Side-chain substitutions in a nanobody against an FtsJ-domain methyltransferase

The target was a ribosomal RNA methyltransferase FtsJ domain-containing protein from a Clostridiales bacterium, possibly represented here by a single domain. The site comprised a group of strands, with adjoining loops and a helical flank.

Target sequence: MTDIVALVKPQFEAGKGNVGKNGIVKDKKMHISILNKVYNYFIDNSLYINDITYSPITGGDGNIEYLIHVRKNKNINFEKNFNDKIKKTTYEAFDSLN

Starting design, a 119-residue nanobody: QVKLQESGGGLVQPGGSLRLSCASSVPVSSVKLIGWYRQAPGKQRELVAGIFSSGYPAYADSVKGRFTISRDDAKNTVFLQMNSLTTEDTAVYYCNALSKVGGKLLAYWGQGTQVTVSS

Backbone model:
Amino acid sequence: MTDIVALVKPQFEAGKGNVGKNGIVKDKKMHISILNKVYNYFIDNSLYINDITYSPITGGDGNIEYLIHVRKNKNINFEKNFNDKIKKTTYEAFDSLN
Amino acid sequence: QVKLQESGGGLVQPGGSLRLSCASSVPVSSVKLIGWYRQAPGKQRELVAGIFSSGYPAYADSVKGRFTISRDDAKNTVFLQMNSLTTEDTAVYYCNALSKVGGKLLAYWGQGTQVTVSS
């Protein structure tokens, strides 16, 4: 069984024009968009997010980052409500770390 | 309110071992992620190792194969076994738990414990 833990760094996933002053991505909508792109990237490679959470520490520039557990088998509970789980994780991160 | 108490830090020679403990006021099996972060002088705090609520561990690349995180649900404690220590492992080690309190997933930090690896 293949298991991966990945650190998602929105500042490195955002397009050139979407990175704010000092390289910080502060837009919740942009974080949600990036996490959806990451989710679809893994799907395209037959890998599935089993769990996601925000990292309790920010990157060196103050960017909020996320930890994801990815595996070969689908997590039915995650897949059932993945949009809401991504949104909730993003909101929790911004509420906790600001 | 989640309270975390670290212990087990100290001075050790290169190649030595230490075991850190983090006692939690809440069930460690119920927290979203609980584990260890470290901050070396002049550096930013970084992940060392964590355990998801599922029990699956995550490790920083720099500690894989040398450090082992484990969880004792009966004692509400998380352990970090650190082997083959080098001077680059010198840091304050902090326990952190992401736990739901009042419907919100919040980060709680311990006070930190100093680990010093020196000849």
């Amino acid at each position: 069984m293949t298991d991966i833990v990945a650190l998602v760094k929105p500042q490195f996933e955002a397009g050139k024009g979407n990175v704010g002053k000092n390289g910080i991505v502060k837009d919740k909508k942009m974080h949600i968009s990036i996490l959806n792109k990451v989710y679809n990237y893994f799907i395209d490679n037959s890998l599935y997010i089993n769990d996601i959470t925000y990292s309790p520490i920010t990157g060196g520039d103050g960017n909020i980052e996320y930890l994801i557990h990815v595996r070969k088998n689908k997590n039915i509970n995650f897949e059932k409500n993945f949009n809401d789980k991504i949104k909730k994780t993003t909101y929790e991160a911004f509420d906790s770390l600001n | 309110q989640v309270k975390l108490q670290e212990s087990g830090g100290g001075l050790v020679q290169p190649g030595g071992s230490l075991r850190l403990s983090c006692a939690s006021s809440v069930p460690v099996s119920s927290v979203k992620l609980i584990g260890w972060y470290r901050q070396a002088p002049g550096k930013q705090r970084e992940l060392v190792a964590g355990i998801f609520s599922s029990g699956y561990p995550a490790y920083a690349d720099s500690v894989k194969g040398r450090f082992t995180i484990s969880r004792d649900d009966a004692k509400n404690t998380v352990f970090l076994q650190m082997n083959s220590l080098t001077t680059e492992d010198t840091a304050v080690y902090y326990c952190n738990a992401l736990s739901k309190v009042g419907g919100k997933l919040l980060a709680y930090w311990g006070q930190g414990t100093q680990v010093t690896v020196s000849s």

All structures and binding effects described here were computed, and none was measured. Residues were numbered sequentially along each chain, without an antibody numbering scheme.

In the starting model, the binder's CDR2 lay over target Asp3, Val5, Asp51 and His69, while CDR1 met Asp51 and Thr53. CDR3 covered target Thr53, Tyr54 and Pro56 and reached the helical residues Lys88, Glu92 and Ser96. The framework rested against target Pro56 and Ile57. In each round, a script made substitutions in the incumbent, the best design so far, and the variant was compared with it.

Round 1 combined Leu98Lys and Leu106Phe in CDR3. Leu98 had rested on target Thr53, Tyr54 and Pro56, whereas Leu106 only grazed Tyr54 and Ser96. As a result of the pair, predicted affinity fell sharply, and the incumbent stayed. The variant could not be placed reliably on the target. Burying a charge at position 98 was a plausible cause, although the two substitutions were not separated.

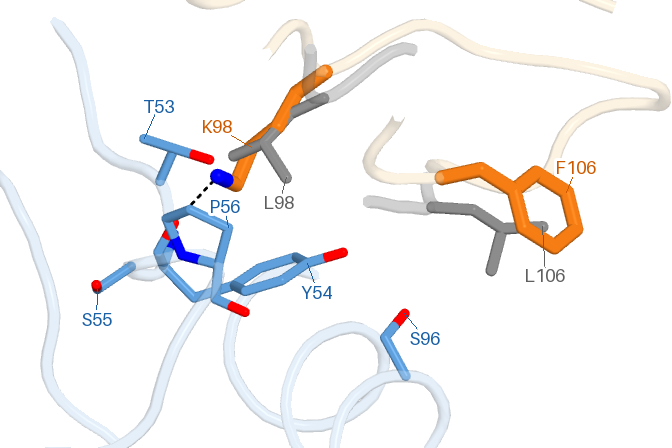
Leu98Lys and Leu106Phe near target Thr53, Tyr54, Pro56 and Ser96, with old side chains in gray, new ones in orange and target residues in blue. Only one of the repeated predictions is pictured each time, with dashes for its possible hydrogen bonds; the text goes by what most predictions agree on, which may be fewer bonds.

Round 2 introduced Phe52Tyr, Pro57Ser and Leu98Asp. In CDR2, Phe52 had contacted target Val5, Asp51 and His69, and Pro57 had brushed Val5; Leu98 lay across target Thr53, Tyr54 and Pro56. Predicted binding after these substitutions was greatly reduced, and none was kept. No dependable bound arrangement emerged. The cost of stripping water from aspartate may have contributed.

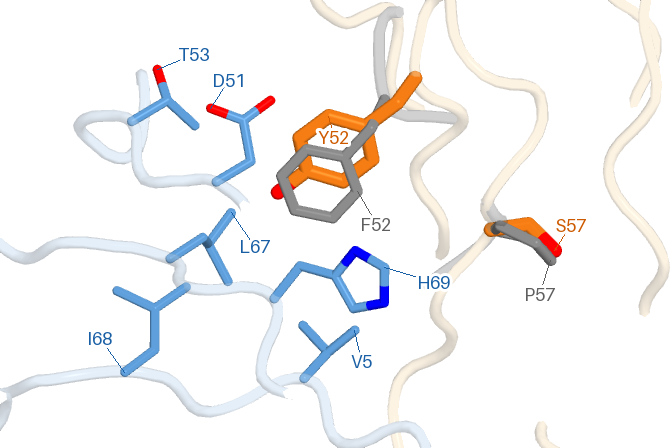
Phe52Tyr and Pro57Ser near target Val5, Asp51 and His69, with the variant laid onto the earlier design's pose.

Round 3 made Leu98Phe alone, replacing the leucine over target Thr53, Tyr54 and Pro56. With it, the binder was predicted to grip the target far worse, and leucine was retained. The binder's placement again became uncertain. Since phenylalanine is also hydrophobic, shape apparently mattered here, and a rigid ring may have been too bulky.

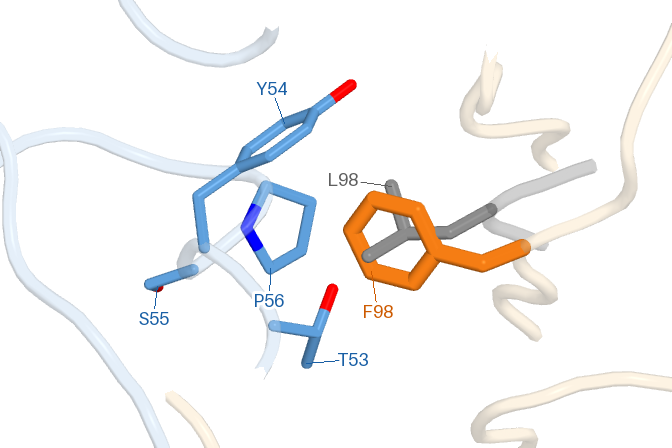
Leu98Phe beside target Thr53, Tyr54, Ser55 and Pro56.

Round 4 tested Tyr56Phe in CDR2, where the tyrosine had lain against target Asp3, Val5 and His69. Predicted affinity held about level, and the incumbent was not replaced. Phenylalanine touched the same residues, suggesting that the hydroxyl contributed little.

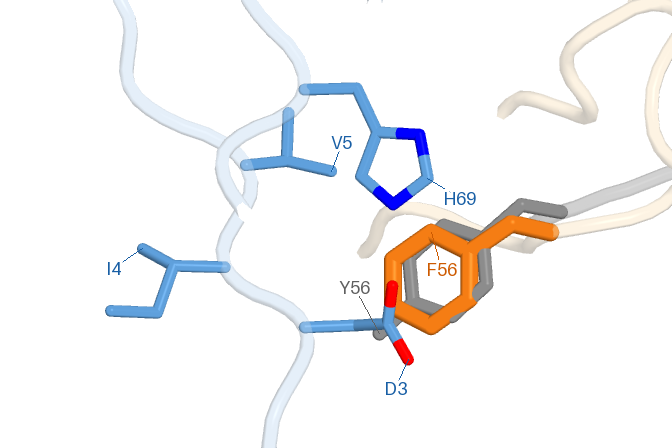
Tyr56Phe beside target Asp3, Val5 and His69.

Round 5 joined Tyr56Phe to Leu105Trp and Leu106His. In CDR3, Leu105 had formed backbone hydrogen bonds to target Tyr54 and Ser96 and leaned on Tyr54 and Glu92, while Leu106 was peripheral. Modelled binding after the combination was much weaker, and it was discarded. No trustworthy complex was obtained. Because Tyr56Phe alone had been neutral, suspicion fell on the CDR3 pair, perhaps through crowding by the large indole.

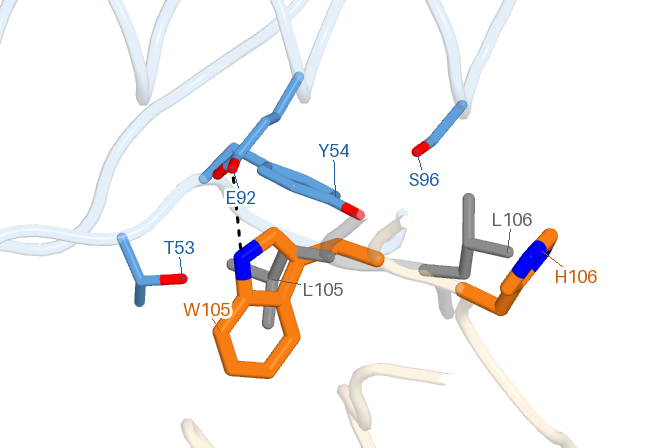
Leu105Trp and Leu106His near target Tyr54, Glu92 and Ser96.

Round 6 brought together Phe52Tyr, Leu98Phe and Lys100Gln. Phe52 and Leu98 had covered the target's strands, and Lys100 in CDR3 had sat near the similarly charged target Lys88. With these substitutions, the binder was expected to hold the target far less well, and the incumbent stood. No clear binding orientation was found. Leu98Phe had done comparable harm alone, so the effects of the other two could not be read.

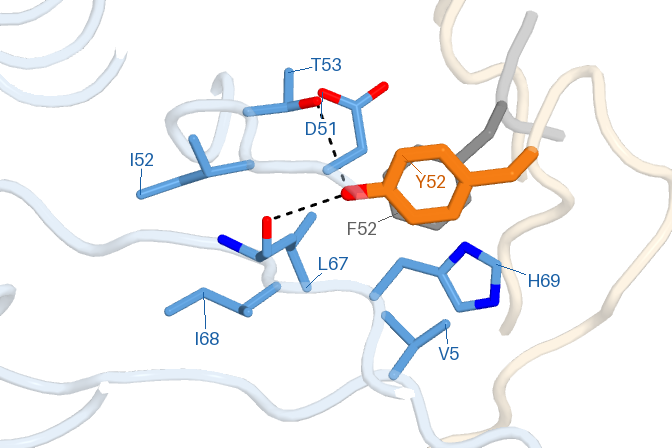
Phe52Tyr among target Val5, Asp51, Leu67 and His69.

Round 7 paired Leu33Ile with Tyr56Asn. Leu33 in CDR1 had touched target Thr53, and Tyr56 had covered target Asp3, Val5 and His69. As a result, computed affinity dropped steeply, and neither was adopted. The model gave no settled interface to inspect. Either branching nearer the backbone at position 33 or the loss of nonpolar surface at position 56 could have been responsible.

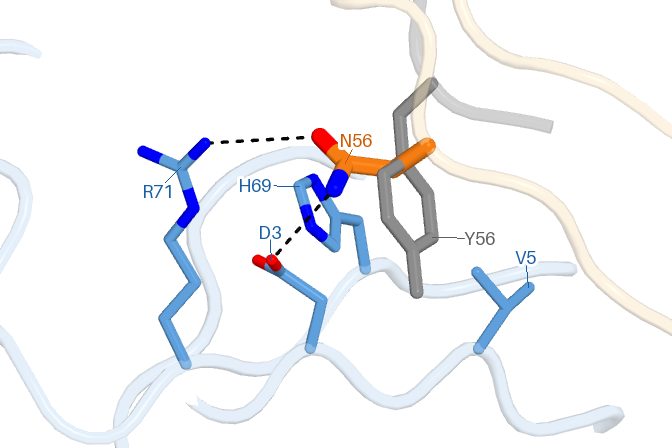
Tyr56Asn near target Asp3, Val5, His69 and Arg71.

Round 8 made Lys100Arg, changing the lysine that had lain close to target Lys88. Predicted binding after this substitution improved, and the variant became the incumbent. Arginine remained near the positive charge of target Lys88 but also formed a salt bridge with target Glu92. Its longer reach and broad guanidinium group probably allowed a pairing that lysine had not made.

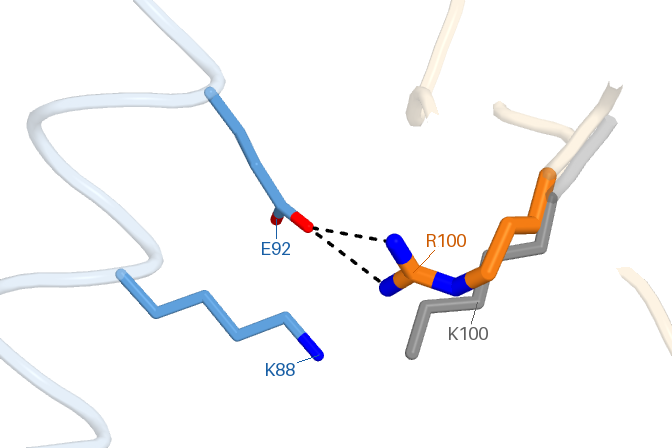
Lys100Arg with target Lys88 and Glu92.

Round 9 tested Tyr56Ser, at the ring adjoining target Asp3, Val5 and His69. With serine, the binder was predicted to grip the target worse, so tyrosine stayed. Serine scarcely reached target His69, and binder Phe52 also lost its contact with target Val5. Taken with the neutral phenylalanine variant, this suggested that nonpolar bulk at position 56 both covered the target and supported nearby packing.

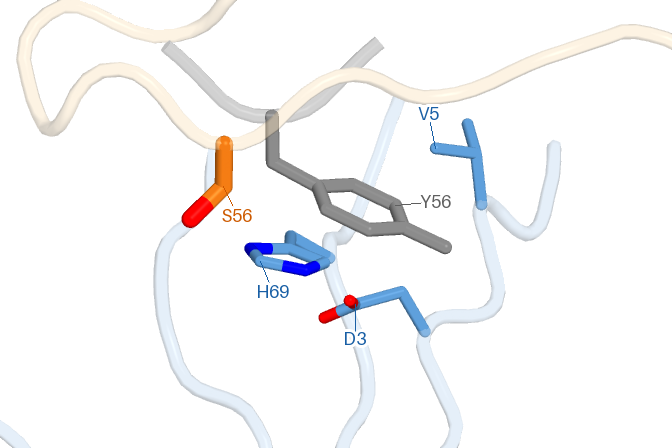
Tyr56Ser beside target Asp3, Val5 and His69.

Round 10 combined Phe52Trp, Tyr56Ile and Ala107Pro. The two aromatic residues had shared the patch around target Val5 and His69, while Ala107 in CDR3 had skimmed target Tyr54 and Pro56. As a result of these substitutions, predicted affinity increased, and all three were carried forward. Trp52 kept target Val5, Asp51 and His69 and extended to Ile52, Thr53, Leu67 and Ile68. Ile56 touched target Asp3 and His69, and Pro107 remained marginal. Binder Leu33 lost its packing against target Thr53, as did Leu105 against target Glu92. The indole's wider coverage of the strands was the likeliest benefit, although no variant isolated it.

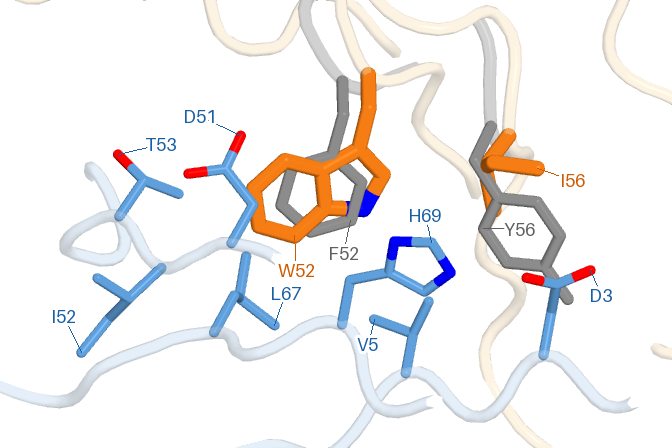
Phe52Trp and Tyr56Ile among target Asp3, Val5, Asp51, Thr53, Leu67 and His69.

Round 11 introduced Leu98Glu and Pro107Val. Leu98 had sat on target Thr53, Tyr54 and Pro56, with Pro107 lightly touching Tyr54, Pro56 and Ser96. Computed binding afterward was greatly reduced, and the incumbent remained. Glu98 hydrogen-bonded to target Thr53 and kept Tyr54 but left Pro56, while Val107 settled against Tyr54 and Pro56. Binder Gln44 lost contact with target Gly60, and Trp52 with target Ile68. The hydrogen bond may not have repaid the cost of partly burying a carboxylate.

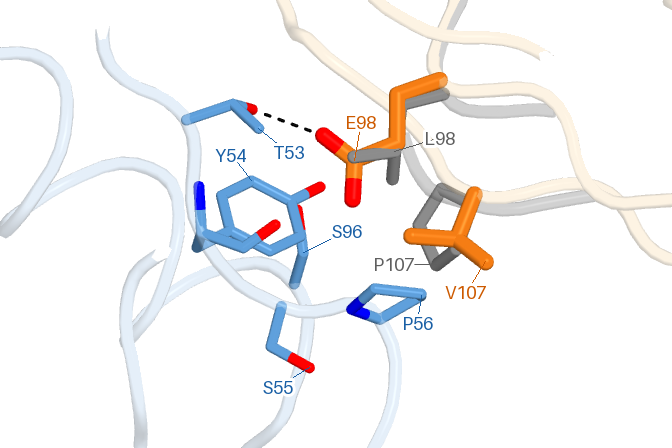
Leu98Glu and Pro107Val near target Thr53, Tyr54, Pro56 and Ser96.

Round 12 altered the same residues over target Tyr54 and Pro56, through Leu98Val and Pro107Ile. With this pair, the binder's modelled grip was far poorer, and both were dropped. Its position on the target could not be established. Valine may have been too short to replace leucine, though removing the proline could also have unsettled the loop.

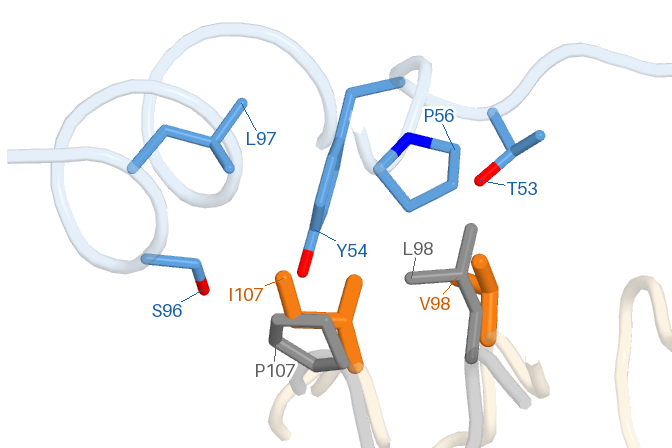
Leu98Val and Pro107Ile near target Thr53, Tyr54, Pro56 and Ser96.

Round 13 made Ala58Phe and Leu106Pro. Ala58 in CDR2 had contacted target Val5, and Leu106 had only grazed target Tyr54 and Ser96. As a result, predicted affinity rose, and this variant took over as incumbent. Phe58 reached target Leu67 as well as Val5, while Pro106 stayed at the margin. Binder Leu33 regained target Thr53, and Leu105 regained target Glu92. Added hydrophobic packing, a stiffer CDR3, or both could have explained the gain.

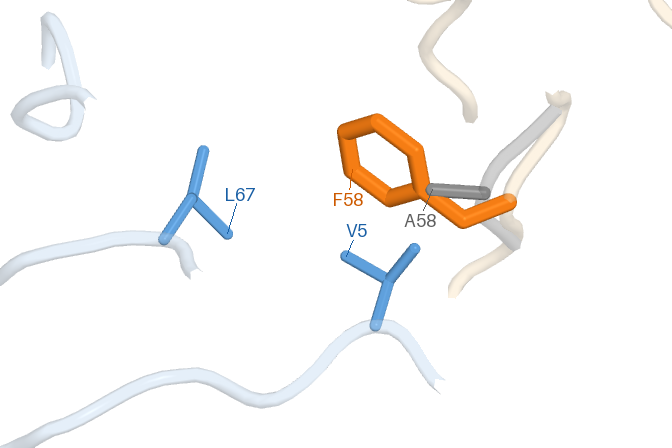
Ala58Phe with target Val5 and Leu67.

Round 14 tested Val31Ile and Ile34Thr, at CDR1 residues with no persistent target contact. Predicted binding after the pair was reduced, and neither was retained. The new residues likewise made no lasting contact, but binder Leu105 lost its packing against target Tyr54 while Pro107 moved onto target Pro56. The effect was presumably indirect, and the contacts did not reveal its origin.

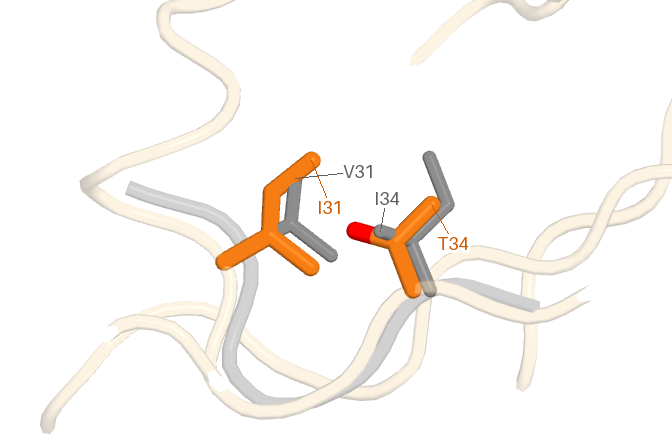
Val31Ile and Ile34Thr, with no target residue near enough to be drawn.

Round 15 combined Val31Ile, Ser53Gly and Lys104Pro, one in each CDR, at residues that had not steadily engaged the target. With them, the binder was expected to grip less well, and the incumbent was kept. Of the new residues, only Pro104 met the target, at Glu92. Binder Pro107 gained target Pro56, but Leu105 no longer rested on target Tyr54 or Glu92. A shift in CDR3 was one possible explanation.

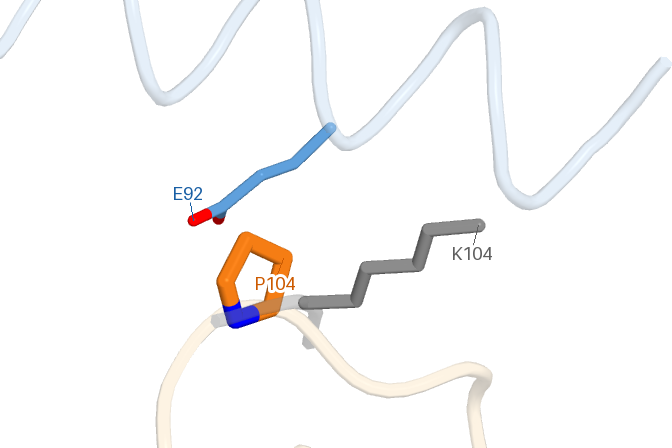
Lys104Pro beside target Glu92.

Round 16 made Lys104Pro alone, replacing a lysine without a regular partner on the target. As a result, computed affinity decreased, and lysine stayed. Pro104 touched target Asp95, and Pro107 closed onto target Tyr54 and Pro56. However, Arg100 left target Lys88 and lost its salt bridge to Glu92, and Leu105 lost its packing against target Tyr54. Proline's restricted backbone probably reshaped the loop at its neighbors' expense.

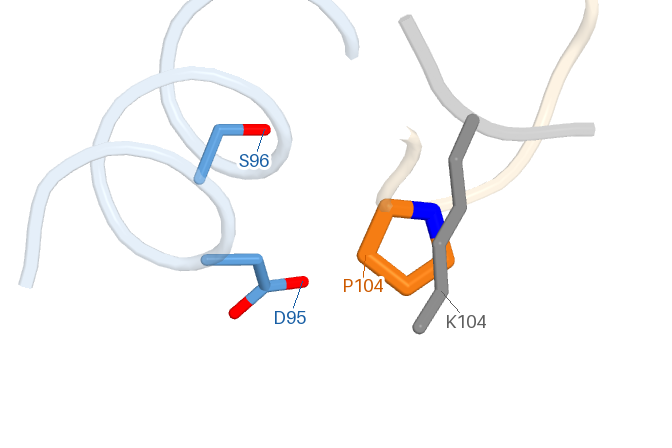
Lys104Pro near target Asp95 and Ser96.

Round 17 tested Phe58Tyr, adding a hydroxyl to the ring that had covered target Val5 and Leu67. Predicted binding after this substitution was greatly reduced, and phenylalanine was retained. Tyrosine kept those partners, yet Arg100 moved away from target Lys88 and Glu92, breaking the salt bridge, and Leu105 lost its backbone hydrogen bond to target Tyr54. A hydroxyl may have been poorly accommodated on this nonpolar patch, but the local contacts did not explain so large an effect.

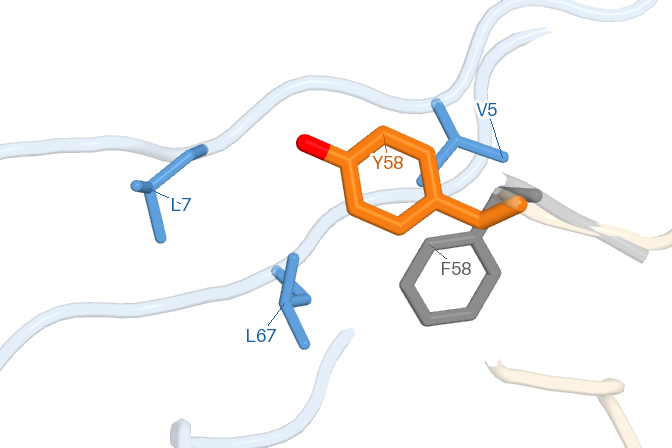
Phe58Tyr with target Val5, Leu7 and Leu67.

The best design overall was the incumbent from round 13, carrying Phe52Trp, Tyr56Ile, Ala58Phe, Lys100Arg, Leu106Pro and Ala107Pro. It was predicted to bind far better than the starting nanobody, and its interface was modelled with confidence.

Final design: QVKLQESGGGLVQPGGSLRLSCASSVPVSSVKLIGWYRQAPGKQRELVAGIWSSGIPFYADSVKGRFTISRDDAKNTVFLQMNSLTTEDTAVYYCNALSRVGGKLPPYWGQGTQVTVSS

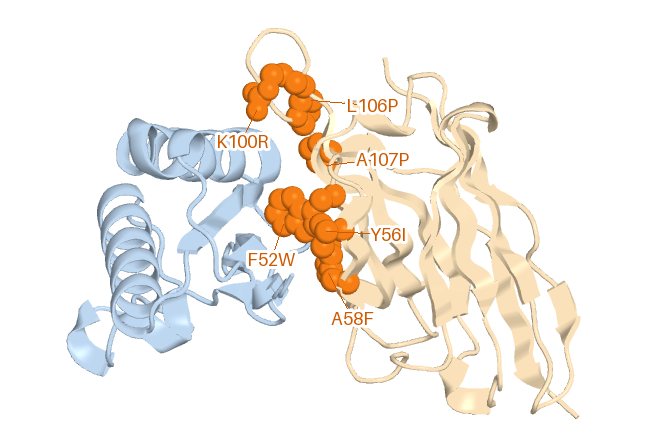
The final complex, with the target in pale blue, the binder in pale orange and the side chains that differ from the start as orange spheres.

Taken together, the predictions favored broad nonpolar coverage of the target's strands around Val5, Leu67 and His69. The binder supplied this with tryptophan at 52, phenylalanine at 58 and a bulky, largely hydrophobic residue at 56, although these gains came only in combinations. In CDR3, they favored leucine at 98 over target Thr53, Tyr54 and Pro56, arginine at 100 to pair with target Glu92, and leucine at 105 held against target Tyr54, with prolines accepted at 106 and 107. Several binder contacts were never varied: Lys32 paired with target Asp51, Gln44 met target Gly60, and Tyr37, Arg45, Asn96 and Trp109 surrounded target Pro56 and Ile57.

The predictions disfavored serine at binder position 56, tyrosine at 58, phenylalanine at 98 and proline at 104, each tested alone. Every variant that replaced Leu98, whether with a charged, larger or smaller residue, was predicted to bind far worse, so the safest course was to keep that leucine and preserve the CDR3 shape that presented Arg100 and Leu105 to the target.